Q: The target is a putative pterin-4-alpha-carbinolamine dehydratase: MSRLLTHEEIDRQLNDLPGWAVDGTQIVATFEAPDFPAAIRLVDEVALDAESMNHHPDIDIRWRSVRFVLSTHDQGGLTQLDVELAHQINQAADRIGAQPRG

The starting binder is a nanobody: AVQLQASGGGFVQPGGSLRLSCAASGFTFRLIHMGWFRQAPGKEREFVSYIFIRSGTPYYEDSVKGRFTISRDNSKNTVYLQMNSLRAEDTATYYCAAEAFDRAVGTLEDYWGQGTQVTVSS

With each chain numbered sequentially, not by an antibody scheme, where do they meet?

A: The target offers Arg12, Asp49, Glu51, Ser52, Met53, Gln80, Leu81, Glu84 and Gln88 on helices, and Met1, Ser2, Arg3 and Asn54 on loops. Every structure here is predicted, and every verdict on binding is computed from those structures, not measured. Each trial builds on the best design so far, the current lead.

Q: Binder Asp110, in CDR3, rests against target Met1 and hydrogen-bonds to the backbone of target Ser2. Would Asp110Phe make a stronger or a weaker candidate?

A: Weaker, by prediction, so the starting design stays. The variant has no reliable placement on the target. Phenylalanine cannot make the aspartate's hydrogen bond, which may be the cost.

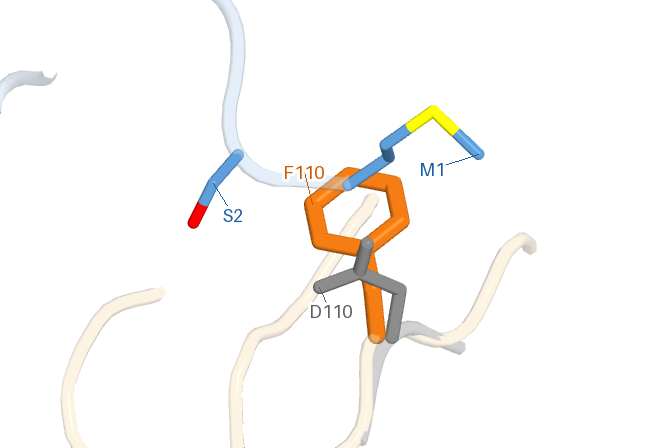
Asp110Phe overlaid on the earlier pose, with the old side chain gray, the new one orange, and target Met1 and Ser2 blue. Only one of the repeated predictions is pictured each time, with dashes for its possible hydrogen bonds; the discussion ignores those that don't recur across predictions.

Q: The next trial pairs Asp110Arg with Ile32Tyr, in CDR1, where the isoleucine lies against target Met53. Does predicted binding go down?

A: Yes, it goes down, and no trustworthy complex emerges. Both side chains grow and one reverses its charge, so either could be responsible.

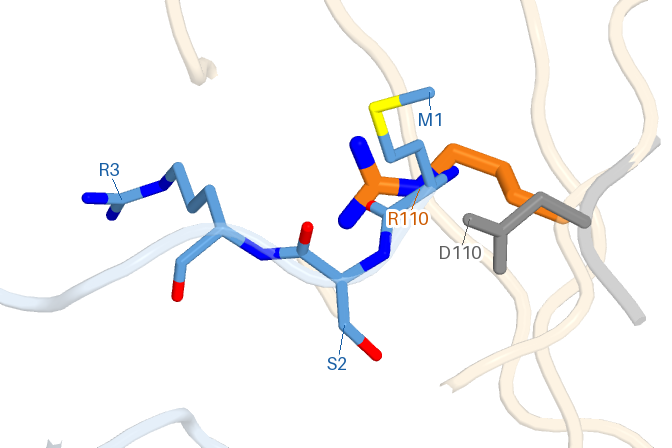
Asp110Arg overlaid on the earlier pose, beside target Met1, Ser2 and Arg3.

Q: Binder Tyr59, in CDR2, contacts target Gln13, Gln80 and Val83 and hydrogen-bonds to Glu84. True or false: Tyr59Leu strengthens predicted binding.

A: False; it is predicted to weaken, with the binder's position left uncertain. Leucine is hydrophobic, but probably cannot replace a broad ring tipped with a hydroxyl.

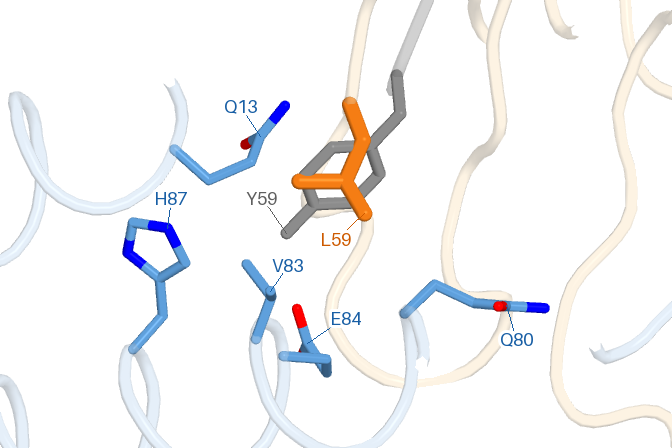
Tyr59Leu with target Gln13, Gln80, Val83, Glu84 and His87.

Q: Binder His33, in CDR1, grazes target Ser2 and Leu81. Binder Tyr50, in CDR2, meets target Gln80 and hydrogen-bonds to the Met1 backbone. How do His33Lys and Tyr50Leu together affect affinity?

A: Predicted affinity decreases, and there is no dependable pose to inspect. Losing the hydroxyl or adding a positive charge near the target's amino terminus might hurt, but the trial cannot separate them.

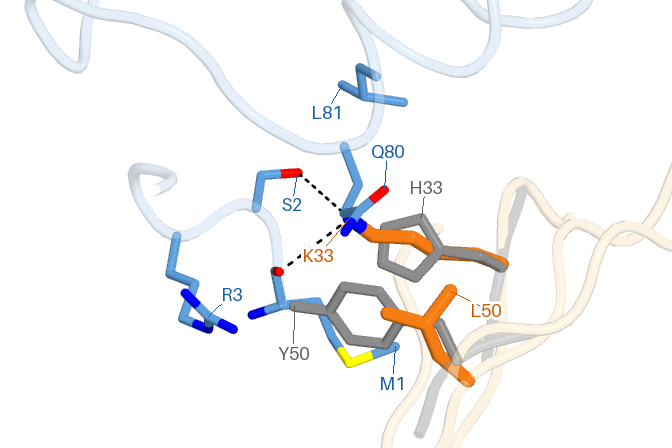
His33Lys and Tyr50Leu with target Met1, Ser2, Arg3, Gln80 and Leu81.

Q: In CDR3, Phe101 and Leu108 both lean on target Asn54. Is a variant with Phe101Leu and Leu108Asn stronger or weaker?

A: Much stronger, the prediction says, and it becomes the current lead. Binder Asn108 hydrogen-bonds to target Asn54 and the Met53 backbone, while Leu101 only brushes Asn54. Binder Arg54 also gains packing against target Ser52, and binder Tyr59 against target His87. An amide plausibly suits this polar spot better than a hydrocarbon, though the two substitutions share the result.

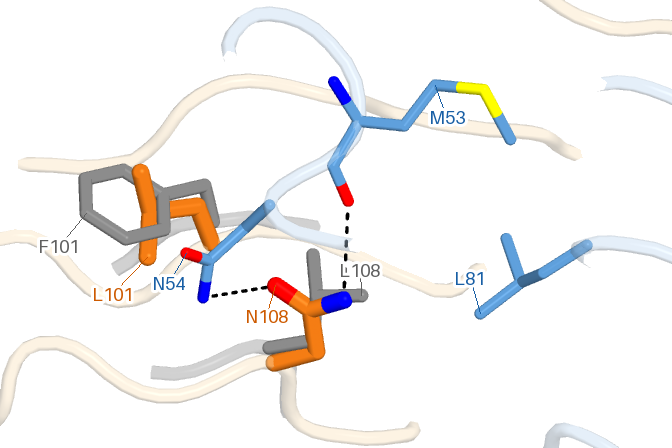
Leu108Asn and Phe101Leu with target Met53, Asn54 and Leu81.

Q: Next, Asn108Leu replaces that amide, and Asp110Glu lengthens the aspartate, now bonded to the backbones of target Met1 and Ser2. Does modelled binding drop?

A: Yes, it drops, and neither is kept. Leu108 only skims target Met53, Asn54 and Leu81, and Glu110 hardly reaches target Met1. Losing hydrogen bonds at both positions is the likely reason.

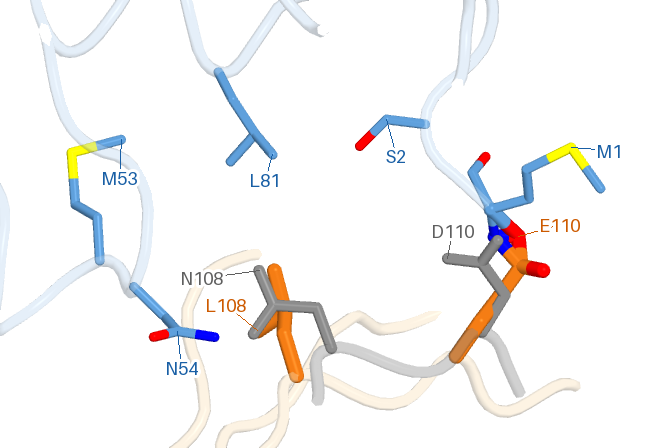
Asn108Leu and Asp110Glu with target Met1, Ser2, Met53, Asn54 and Leu81.

Q: Take the same two hydrogen-bonding residues. True or false: Asn108Pro with Asp110Glu improves predicted binding.

A: False; the prediction is far weaker, with no convincing bound arrangement. Proline lacks the side-chain amide and restricts the backbone, so it may also distort CDR3.

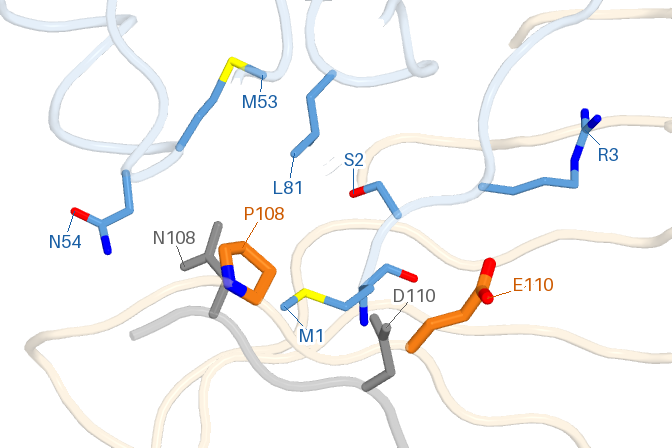
Asn108Pro and Asp110Glu with target Met1, Ser2, Arg3, Met53, Asn54 and Leu81.

Q: Binder Ile32 still sits on target Met53, and Asp110 holds the target's first two residues. What do Ile32Leu and Asp110Arg do to affinity?

A: Computed affinity decreases. Leu32 keeps the contact with target Met53, but Arg110 makes only glancing contact with target Met1 and Ser2. That points tentatively to the arginine, whose side chain cannot accept hydrogen bonds as aspartate does.

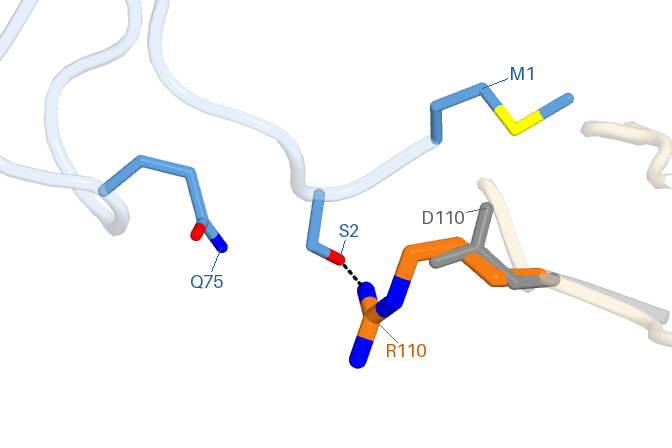
Asp110Arg with target Met1, Ser2 and Gln75.

Q: Binder His33 lightly touches target Ser2 and Leu81, while Arg103, in CDR3, has no consistent partner. Would His33Ala with Arg103Leu be stronger or weaker?

A: Stronger, as modelled, and both join the current lead. Neither new residue contacts the target steadily. Elsewhere, binder Glu99 now meets target Leu81, the backbone of binder Gly106 hydrogen-bonds to target Asn54, and binder Tyr50 leaves target Gln80. CDR3 may settle differently, but direct contacts do not explain the gain.

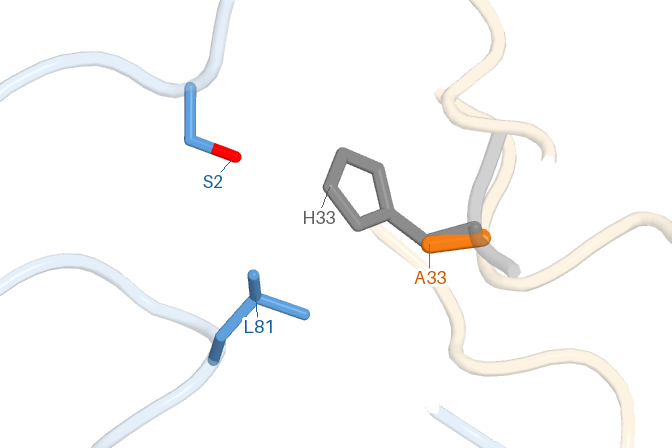
His33Ala with target Ser2 and Leu81.

Q: Binder Phe52, in CDR2, spans target Met53, Gln80, Leu81 and Glu84, while Asp110 touches target Met1 and bonds to the Ser2 backbone. Does predicted binding fall with Phe52Leu and Asp110Tyr?

A: Yes, steeply, so both are discarded. Leu52 contacts target Gln80, Glu84 and His87, giving up Met53 and Leu81. Tyr110 makes a backbone-to-backbone hydrogen bond with target Met1, and both rests on and bonds to target Arg3. Binder Arg30 loses its bond to the target's Glu51 backbone. The new contacts may not repay the loss of hydrophobic cover, although neither substitution is isolated.

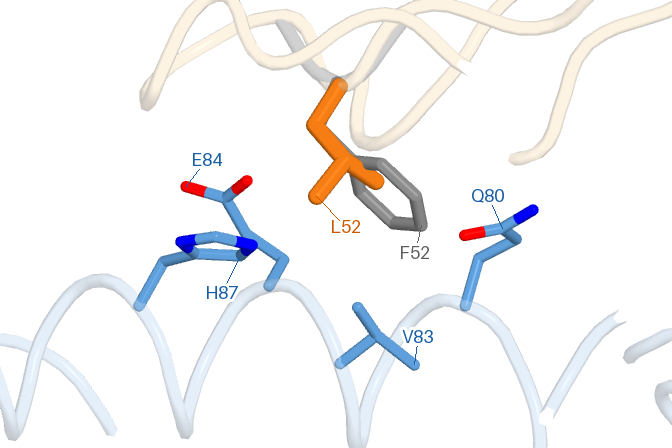
Phe52Leu, with the old binder overlaid on the new pose, beside target Gln80, Val83, Glu84 and His87.

Q: Binder Tyr59 now touches target Gln13, Gln80, Val83 and His87 and bonds to Glu84. True or false: Tyr59Lys strengthens modelled binding.

A: False; it is predicted to weaken greatly. Lys59 has only a hydrogen bond to target Gln13. Binder Thr57 picks up target Glu84, but binder Arg30 loses its bond to the target's Ser52 backbone. A flexible, charged chain seems a poor replacement for the ring's flat surface.

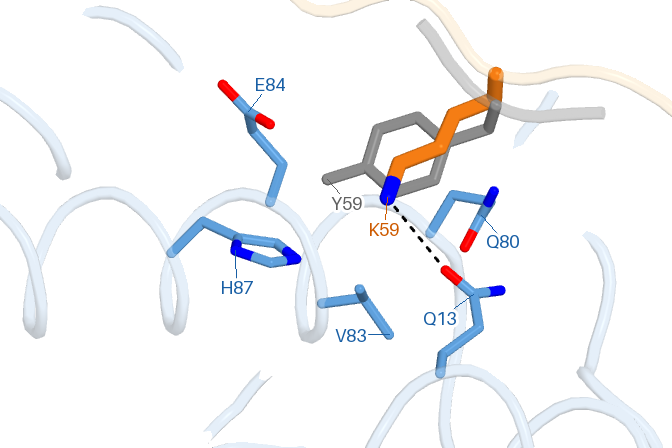
Tyr59Lys with target Gln13, Gln80, Val83, Glu84 and His87.

Q: And what is the effect on affinity of Tyr59Asp, at that same tyrosine?

A: Predicted affinity decreases sharply. Asp59 likewise bonds only to target Gln13, and packing gained by binder Tyr50 and Ala97 does not compensate. Since both charges and neutral leucine all fare worse, the missing tyrosine ring is a likelier explanation than charge alone.

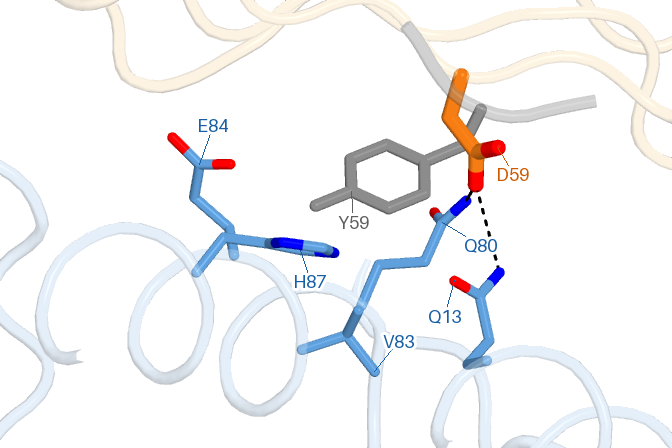
Tyr59Asp with target Gln13, Gln80, Val83, Glu84 and His87.

Q: Binder Asn108 bonds to target Asn54 and the Met53 backbone. Would Asn108Leu alone be stronger or weaker?

A: Weaker, according to the prediction. Leucine merely grazes target Met53, Asn54 and Leu81. Binder Glu99 also loses target Leu81, and binder Gly106 its bond to target Asn54. This isolates the value of the asparagine, whose hydrogen bonds may steady the surrounding loop.

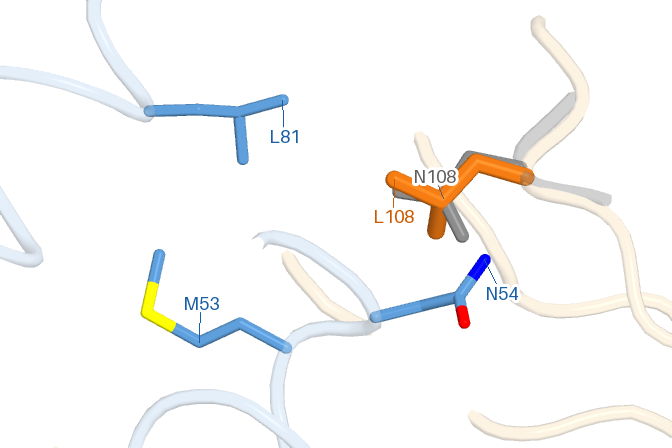
Asn108Leu with target Met53, Asn54 and Leu81.

Q: Ile32Tyr by itself changes the binder residue lying against target Met53. Does expected binding go down?

A: Yes, a long way, and the binder cannot be placed with confidence. Leucine preserves that contact in the earlier pair, so tyrosine is perhaps too bulky or too polar for the space.

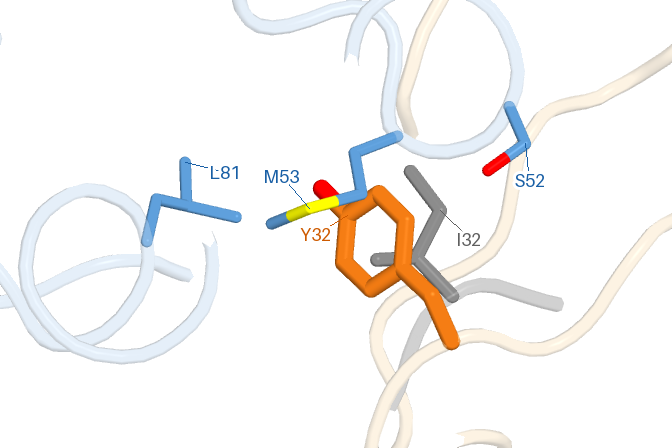
Ile32Tyr with target Ser52, Met53 and Leu81.

Q: In this lead, Asn108 still bonds to target Met53 and Asn54, and Asp110 to target Ser2. True or false: Asn108Pro with Asp110Glu raises predicted affinity here.

A: False; it comes out far lower. Pro108 rests on target Asn54 and Glu110 on target Met1, but neither makes the hydrogen bonds. Simple contact apparently cannot stand in for well-aligned polar groups.

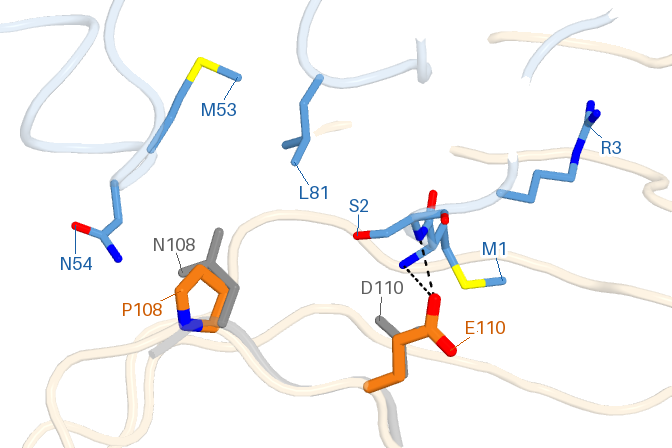
Asp110Glu and Asn108Pro with target Met1, Ser2, Arg3, Met53, Asn54 and Leu81.

Q: Binder Tyr50 has no persistent target contact at this point. How does Tyr50Gly affect affinity?

A: Predicted affinity increases, making this the current lead. Gly50 just brushes target Met1, while binder Ala97 gains packing against that methionine and binder Thr57 hydrogen-bonds to target Glu84. In exchange, binder Tyr59 loses target Val83 and Glu84, and binder Phe52 loses target Met53. Removing an underused ring may give the target's amino terminus room to settle.

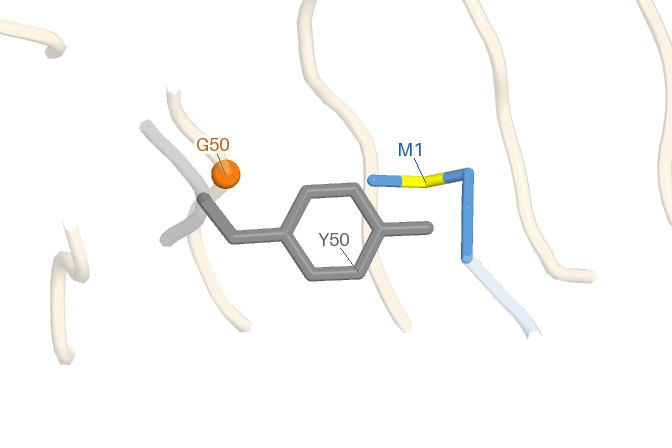
Tyr50Gly with target Met1.

Q: Binder Ala33 and Gly50 each touch target Met1 faintly. Would Ala33Ser with Gly50Tyr be a stronger or a weaker candidate?

A: Weaker, as computed, so alanine and glycine stay. Ser33 finds no steady partner. Tyr50 lies against target Met1, and binder Tyr59 recovers target Val83 and Glu84. Those added contacts do not explain the decline, though it agrees with the preference for glycine at position 50.

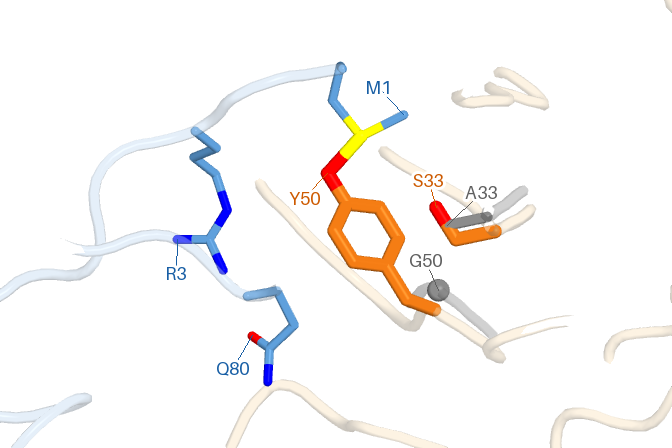
Gly50Tyr and Ala33Ser with target Met1, Arg3 and Gln80.

Q: Binder Met34, in CDR1, skims target Met1, and Tyr59 now rests on target Gln80. Does predicted binding decline with Met34Val and Tyr59Asp?

A: Yes, markedly. Val34 still skims target Met1, while Asp59 scarcely reaches target Arg3, Gln13 and Gln80. Binder Glu99 gains hydrogen bonds to target Ser2, but binder Asp110 loses its own, and binder Ala97 leaves target Met1. Tyr59Asp is the likelier cause, given its result alone.

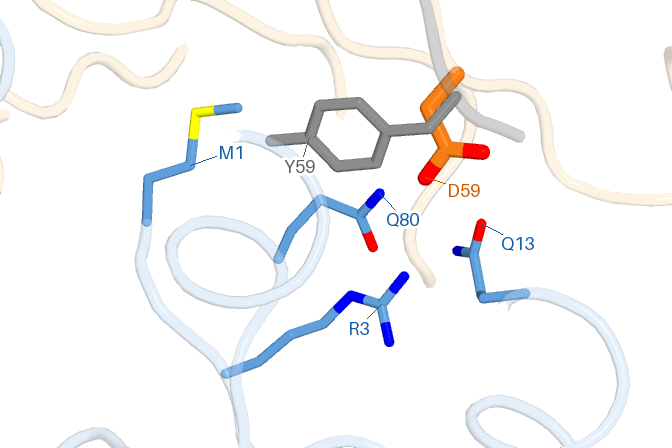
Tyr59Asp with target Met1, Arg3, Gln13 and Gln80.

Q: Binder Arg54, in CDR2, forms a salt bridge with target Asp49, and the backbone of Gly106, in CDR3, bonds to target Asn54. What effect do Arg54His and Gly106His have on affinity?

A: Modelled affinity decreases, and the current lead stands. Both interactions disappear, leaving His54 in faint contact with target Ser52 and His106 with target Asn54. Histidine is shorter than arginine and mostly neutral, and it allows fewer backbone shapes than glycine, so either substitution could matter.

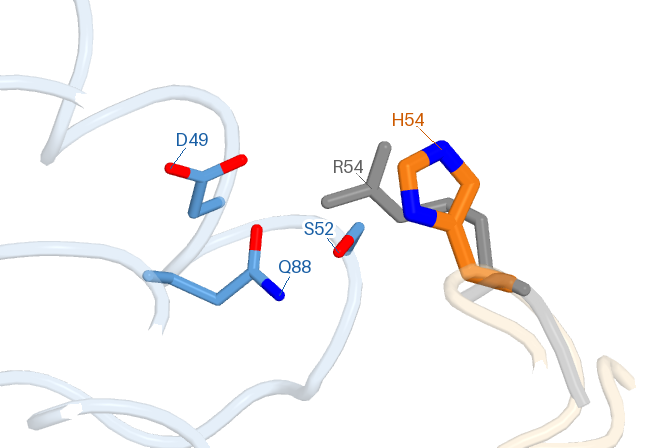
Arg54His with target Asp49, Ser52 and Gln88.

Q: Which design is best overall?

A: The one carrying His33Ala, Tyr50Gly, Phe101Leu, Arg103Leu and Leu108Asn. It is predicted to bind far better than the start, with a confidently modelled interface. Its sequence is: AVQLQASGGGFVQPGGSLRLSCAASGFTFRLIAMGWFRQAPGKEREFVSGIFIRSGTPYYEDSVKGRFTISRDNSKNTVYLQMNSLRAEDTATYYCAAEALDLAVGTNEDYWGQGTQVTVSS

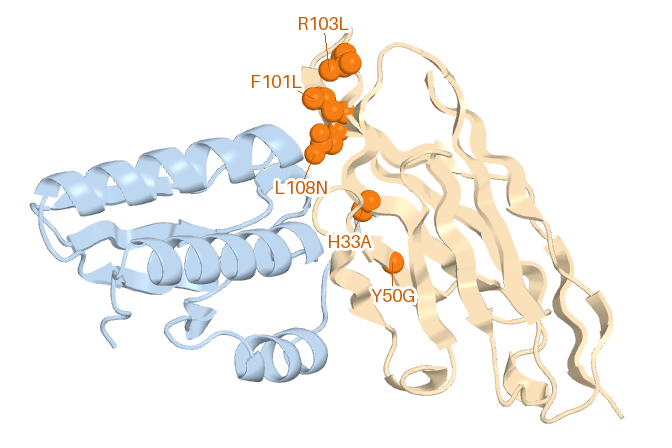
The final complex, with the target pale blue, the binder pale orange, and side chains that differ from the start as orange spheres.

Q: What does this target want from a binder?

A: Against the target's loops, the predictions favor short polar side chains: Asn108 for target Asn54 and the adjoining Met53 backbone, and Asp110 for the backbone of target Ser2. Against the helices, they favor aliphatic Ile32 on target Met53, aromatic Tyr59 on target Gln80, and probably Phe52 across target Gln80, Leu81 and Glu84.

Around these, binder Ser55 and Thr57 hydrogen-bond to target Glu84, and binder Arg54 and Asp62 form salt bridges with target Asp49 and Arg12, respectively, though none is tested alone. Near target Met1, the predictions favor leaving room, with glycine at binder position 50 and possibly alanine at 33.

They disfavor leucine or a charged residue at binder position 59, tyrosine at 32, and leucine or proline at 108. Every variant that replaces Asp110 is also predicted to bind more weakly, although only phenylalanine is tried there by itself.